The target is a bacterial transcription regulator PadR N-terminal domain-containing protein.

Target sequence: MSHKNNPKRFALNMSAAQFTKFYIMHLLQIHQPMISEHFKTEFKQLTKNWIPAPSTLLDTLHDMTEEGLLYRREDYKSHDKKRQKVYWYYLTDKGKEEFDVLKKRYKILFEEQLQILQQIMKDVYK

Starting minibinder sequence: GITKEEARKRILEEMEKLLPEFKEALKNSPASKKDILKEFNKKMASFQEKVAAKVPNPEDFSYLNGELGYEFYQKARALM

The two are predicted to dock like this:
């Protein structure tokens, strides 16, 4: 394991794709089904301005479906005359189990980064 | 059966009923806010499924359950 336990690295050891997967699982665990546009809305609400790149979001949803973490159903988005078929995503039981594991693991990472940011604020901005 | 317009009306009326109940549950229940939200999302979804089953065109299912369900979730979360 060439990158295990790298405590001196400042930035989160979490890619945009890893965070996207994690937060999608959180959202679906609270409310399902959702479509890609709903996930974009949720990322904007969480971060104010950021959403994952469109390819990152769609690839993440595809990969999670292939892994059996999500189930999807193609269906219409809206009741209006412009009928648009989209994928509606659900979290599987396997996905719920994986989310419980990731939640515990990532909590430690988030707490460590929060402490680092707090120290920077104290040191630089008193 | 009923029309999709009547189904939408019934679902929106149930939202108007459930949102104040959700707000009261946030004040009065010992459960976490997230668990209360999950409970009310399930209540809304259950009602939507019953109403959607009465609509003759199954292609309206995603609107009656998906979009309106997300609308309820957004409104409920805004009360937290």
């Amino acid at each position: 394991m060439s990158h295990k336990n790298n405590p001196k690295r400042f930035a989160l050891n979490m890619s945009a794709a890893q965070f996207t997967k994690f937060y999608i699982m959180h959202l679906l665990q609270i409310h399902q089904p959702m479509i890609s546009e709903h996930f974009k809305t949720e990322f904007k609400q969480l971060t104010k301005n950021w959403i994952p790149a469109p390819s990152t979001l769609l690839d993440t949803l595809h990969d999670m479906t292939e892994e059996g973490l999500l189930y999807r159903r193609e269906d219409y988005k809206s009741h209006d005359k412009k009928r648009q078929k989209v994928y509606w995503y659900y979290l599987t039981d396997k996905g719920k189990e994986e989310f419980d594991v990731l939640k515990k693991r990532y909590k430690i990472l988030f707490e460590e980064q929060l402490q680092i940011l707090q120290q920077i604020m104290k040191d630089v901005y008193k | 059966g009923i029309t999709k317009e009547e189904a939408r009306k019934r679902i929106l009326e149930e939202m108007e009923k459930l949102l104040p109940e959700f707000k009261e549950a946030l004040k009065n229940s010992p459960a976490s806010k997230k668990d209360i939200l999950k409970e009310f999302n399930k209540k809304m979804a259950s009602f939507q499924e019953k109403v959607a089953a009465k609509v003759p065109n199954p292609e309206d299912f995603s609107y009656l359950n998906g979009e309106l369900g997300y609308e309820f979730y957004q409104k409920a979360r805004a009360l937290m």

All structures and binding effects described here were predicted by computer, and none was measured in a laboratory.

Round 1 made the substitution N41Q in the binder's second helix, where N41 hydrogen-bonded to the backbone of target I30. Predicted binding was essentially unchanged, so the start remained the parent sequence, the base for the next round. The longer glutamine made the same bond, and gains at target H31 and H38 may have offset lost packing on I30.

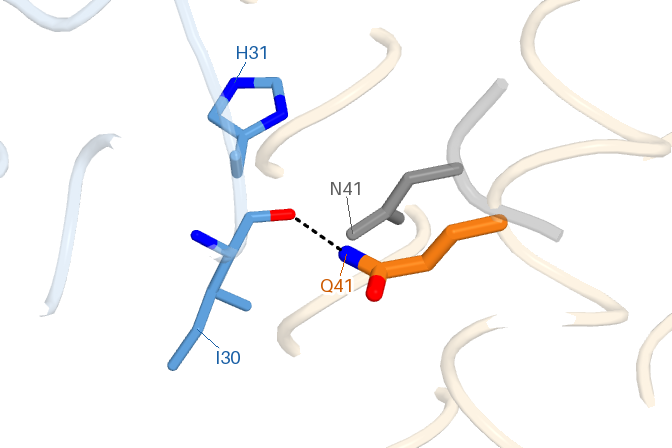
N41Q beside target I30 and H31, with the old side chain in gray, the new one in orange and target residues in blue. These views use one predicted model apiece and draw its polar contacts as dashes; a bond that most other predictions lack is treated as absent in the text.

Round 2 combined E59V, S62E and Q74F in the third helix. E59 had rested on target Y76, S62 had hydrogen-bonded to target D75 and the Y76 backbone, and Q74 to target E42 and Q45. The variant scored below the parent sequence and could not be placed reliably on the target. Phenylalanine cannot make glutamine's hydrogen bonds, though any of the three substitutions could have been responsible.

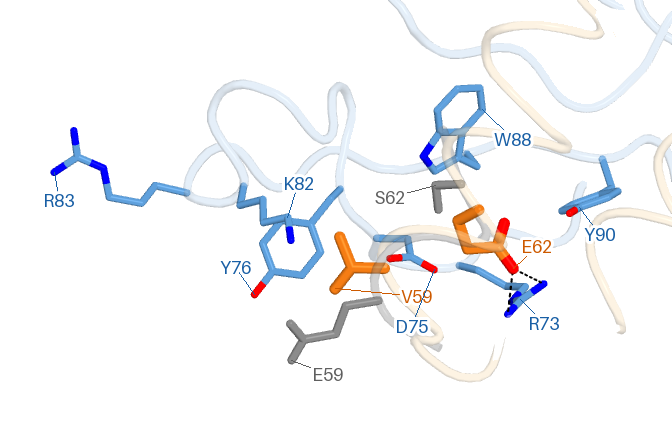
S62E and E59V near target R73, D75, Y76 and W88.

Round 3 tried Y70N, replacing a third-helix tyrosine that lay against target M34 and H38 and hydrogen-bonded to E42. Predicted binding was weaker. No dependable binding geometry emerged, but asparagine is probably too short to span those residues.

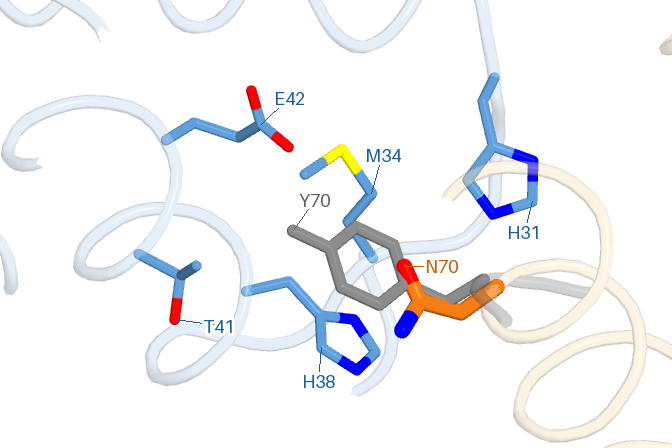
Y70N with target M34, H38 and E42.

In round 4, R77K changed a third-helix arginine that formed a salt bridge with target E42 and a hydrogen bond with Q45. This was a better predicted binder and became the parent sequence. Lysine kept both interactions, and binder Y73 gained packing against target M34. The slimmer cation may fit more easily here, although its own contacts do not explain the gain.

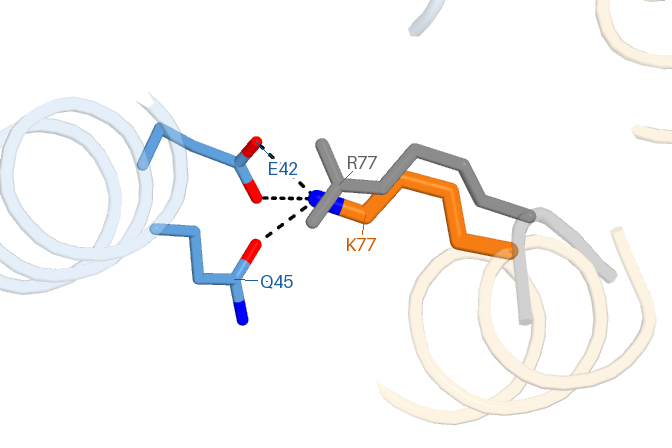
R77K beside target E42 and Q45.

Round 5 tested Y70F, removing the hydroxyl that bonded to target E42 from the ring that touched target H38. The substitution was predicted to weaken binding. Phenylalanine still met H38, but the E42 bond was gone, as were other binder residues' contacts with target H79 and M34. The ring alone apparently does only part of tyrosine's job.

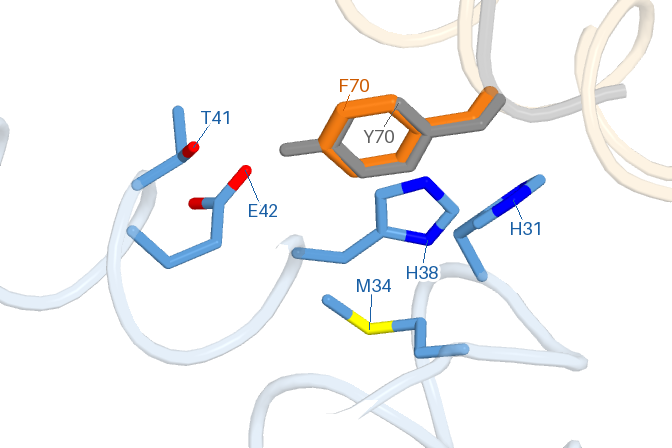
Y70F with target M34, H38 and E42.

Round 6 brought together N41L, E67M and G69A. N41 had bonded to the backbone of target I30, while in the third helix E67 touched target S78 and hydrogen-bonded to H79, and G69 grazed target H31. The variant scored above the parent sequence, and all three substitutions were carried forward.

The binder shifted, with M67 settling against target H38 and W88 while L41 and A69 made only glancing contact. Binder S62 gained a hydrogen bond to target R73, and the backbone of binder Y63 gained one to target D75, though the second helix lost contacts with target Q29 and I30. Flexible, nonpolar methionine plausibly suits its aromatic neighbours, but no variant isolated its effect.

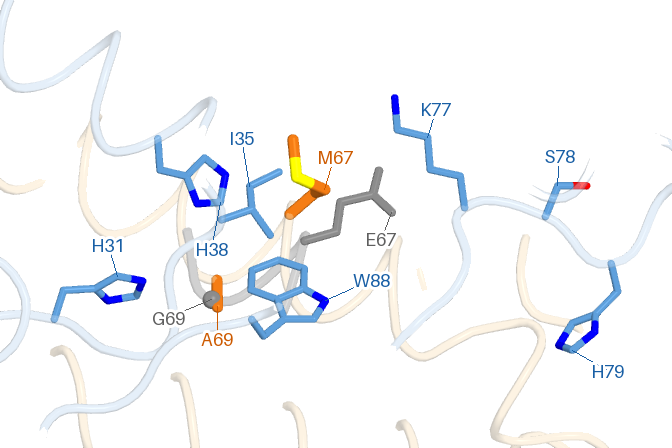
E67M and G69A among target H31, H38, H79 and W88.

Round 7 introduced Y63M, A69N and Y70S. Binder Y63, in the third helix, had nestled against target Y76, K77, V86 and W88. A69 had brushed target H31, and Y70 had bonded to target E42 and the H38 backbone. Predicted binding was far weaker, with no trustworthy model of the complex. Losing two large rings is a likely cause, though the effects cannot be separated.

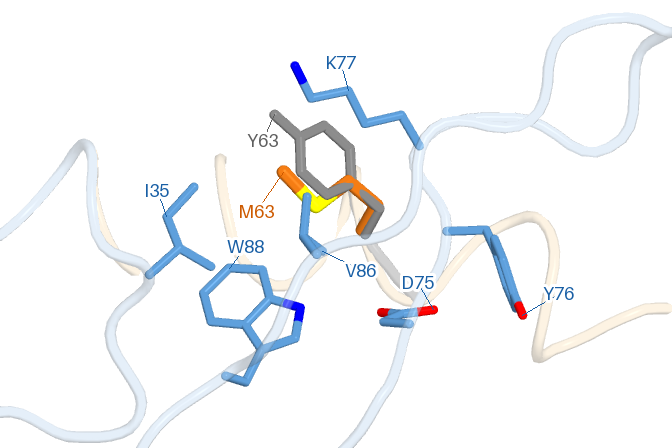
Y63M overlaid on the parent sequence's pose, near target Y76, K77, V86 and W88.

In round 8, G66L put a branched side chain where a third-helix glycine had only skimmed target W88. The result was a much poorer predicted binder. Leucine reached target P33 and W88, but binder S62 lost its bond to target R73 and M67 left target H38. Despite some new contacts elsewhere, the added bulk may have disturbed how the helix sat.

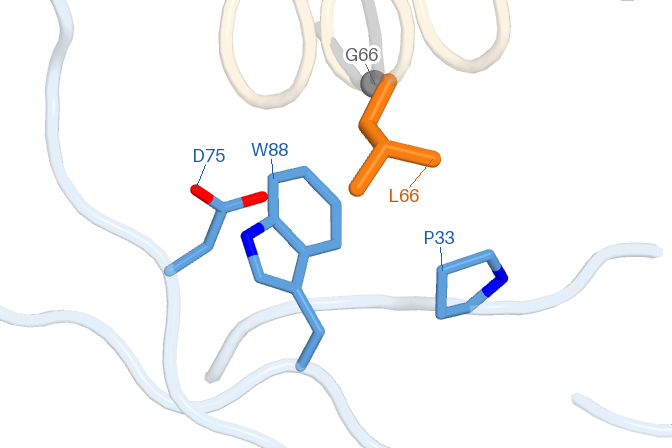
G66L with target P33, D75 and W88.

Round 9 combined A52T, S62A and Y63H. A52, in the second helix, had no consistent contact with the target, whereas S62 bonded to target R73 and D75, and Y63 lay on the patch around target V86 and W88. This variant scored far below the parent sequence, and its placement was uncertain. The missing serine hydroxyl and the smaller, more polar ring at position 63 are both plausible causes.

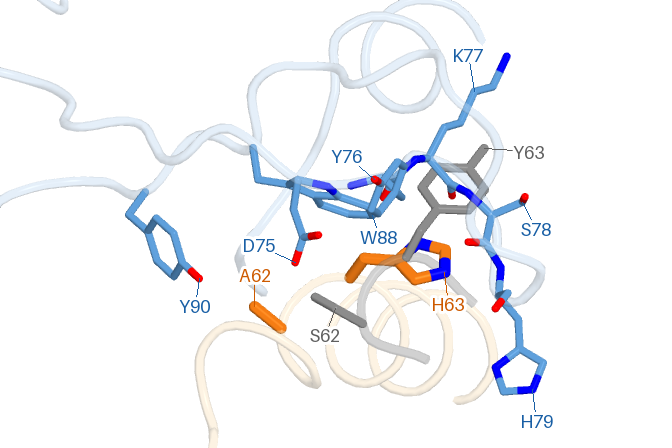
Y63H and S62A near target D75, Y76, K77 and W88.

Round 10 made Y70M, exchanging the tyrosine that engaged target H38 and E42 for a flexible, nonpolar chain. It was expected to be a much weaker binder. Its contacts could not be assigned reliably, but methionine offers neither a flat ring for H38 nor a hydrogen-bond donor for E42.

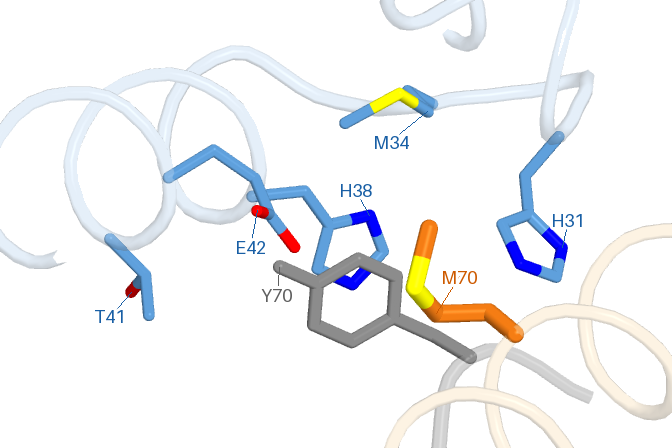
Y70M with target M34, H38 and E42.

Round 11 tried Y70H, placing a smaller polar ring at the same spot against target H38 and E42. Predicted binding fell sharply. Histidine still touched H38 but hydrogen-bonded to target H31 instead, and the binder shifted, with S62 losing its bonds to target R73 and D75. Histidine probably lacks the length to reach E42 as tyrosine does.

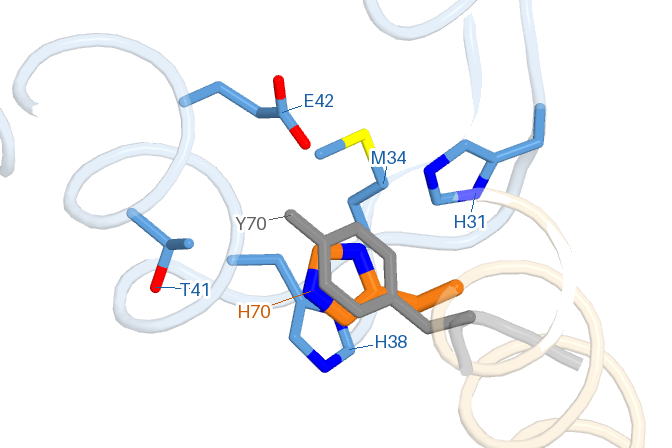
Y70H with target H31, H38 and E42.

In round 12, Y73D replaced a third-helix ring that leaned on target I30 and H31. The substitution was predicted to weaken binding greatly, and it left the binding geometry unresolved. Aspartate likely gives up that packing while bringing a negative charge near target E42.

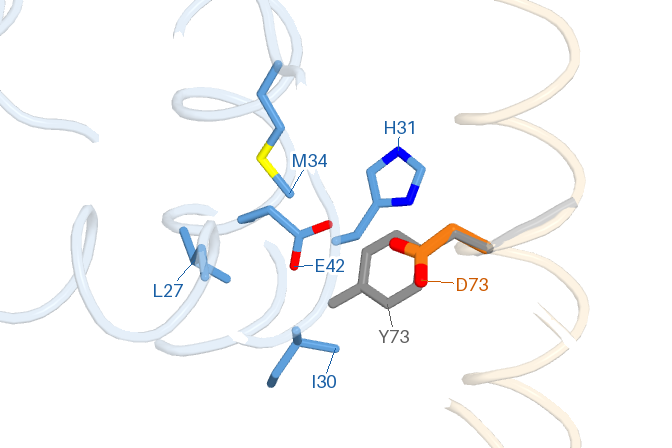
Y73D overlaid on the parent sequence's pose, near target I30, H31 and E42.

Round 13 reversed a charge with K34E, at a second-helix lysine that no longer held any lasting contact with the target. Predicted binding was stronger, and the variant became the parent sequence. E34 lay against target I30, as did binder L41, while binder K38 regained its hydrogen bond to target Q29 and Y70 added packing on target E42. No new salt bridge appeared, so the benefit may come from better seating of the second helix.

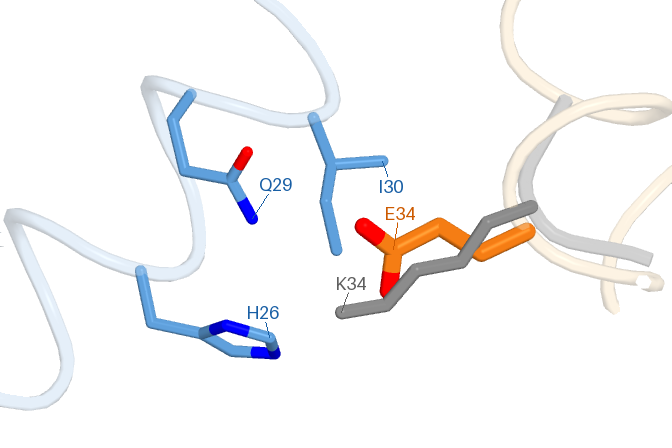
K34E beside target H26, Q29 and I30.

Round 14 changed three tyrosines through Y63V, Y70N and Y73M. Y63 had covered the patch around target W88, Y70 had met target M34, H38 and E42, and Y73 had rested on target H31. The variant was a far poorer predicted binder, with no convincing bound arrangement. The rings probably supply much of the interface's packing, though their individual shares cannot be read from this round.

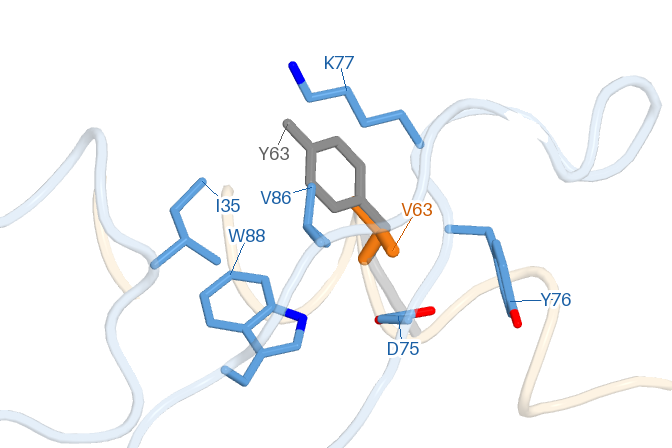
Y63V overlaid on the parent sequence's pose, near target Y76, K77, V86 and W88.

Round 15 tested D60S, early in the third helix, where aspartate lightly touched target H79. The variant scored about level with the parent sequence and was not kept. Serine made similarly faint contact, suggesting that this position contributes little.

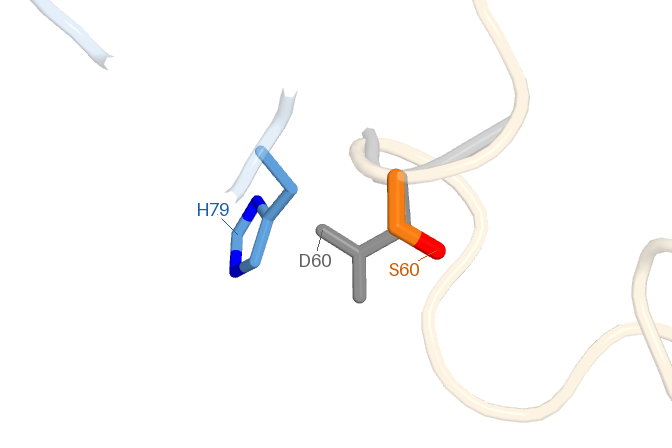
D60S beside target H79.

Round 16 combined E34L, Y73F and Q74R. E34 had touched target I30, Y73 had touched target H31, and Q74 had hydrogen-bonded to target E42 and Q45. Predicted binding hardly moved, and the parent sequence stayed in place. L34 still met I30, F73 spread across target I30, H31 and M34, and R74 formed a salt bridge with E42 while bonding to Q45. Binder K77 lost its own bond to Q45, so gains and losses may have cancelled.

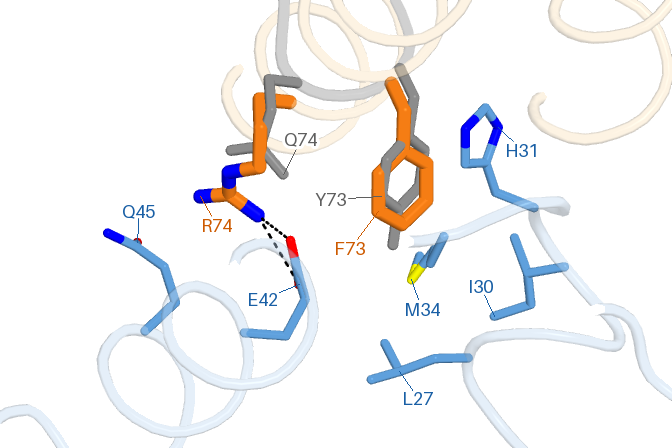
Y73F and Q74R among target I30, H31, M34, E42 and Q45.

Round 17 made Q74H, at the glutamine that bridged target E42 and Q45. This was expected to be a far weaker binder. Histidine held only the Q45 bond, and binder K38, L41 and S62 lost contacts with target Q29, I30 and R73, respectively. A rigid ring seems unable to serve both partners as the longer, more flexible glutamine and arginine did.

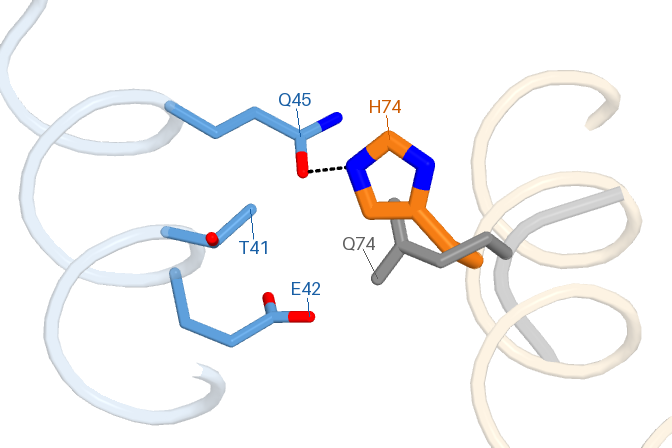
Q74H with target T41, E42 and Q45.

The best design overall was the one from round 13, carrying K34E, N41L, E67M, G69A and R77K. It was a far better predicted binder than the start, and its interface was modelled with confidence.

Final sequence: GITKEEARKRILEEMEKLLPEFKEALKNSPASKEDILKEFLKKMASFQEKVAAKVPNPEDFSYLNGMLAYEFYQKAKALM

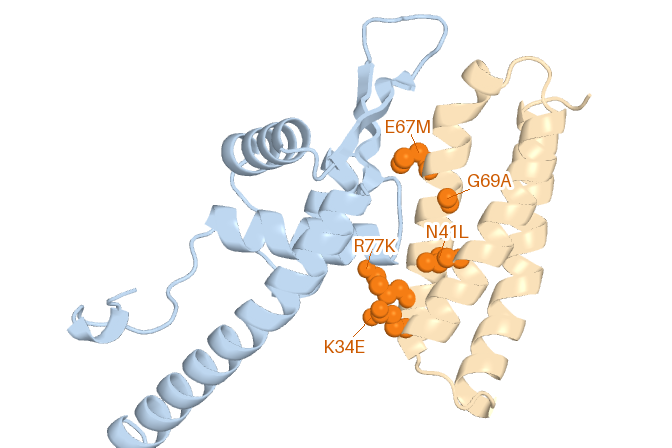
The whole final complex, with the target in pale blue, the binder in pale orange and side chains that differ from the start as orange spheres.

Against this target, the predictions favor a third helix that pairs aromatic packing with well-placed hydrogen bonds. The clearest preference is tyrosine at binder position 70, with its ring on target M34 and H38 and its hydroxyl reaching E42. Position 73 suits an aromatic ring beside target H31. Tyrosine at 63, against target Y76, K77, V86 and W88, and serine at 62, bonded to target R73 and D75, also appear important, although both were changed only in combinations. Target E42 and Q45 are best met by flexible hydrogen-bond donors: glutamine, or perhaps arginine, at binder position 74 and lysine at 77.

On the second helix, the predictions favor glutamate over lysine at 34, beside target I30, with binder K38 bonding to target Q29. Binder L41, M67 and A69 are supported as a set. The changes to avoid are bulk at position 66, aspartate at 73, histidine at 74 and replacement of Y70, even by phenylalanine.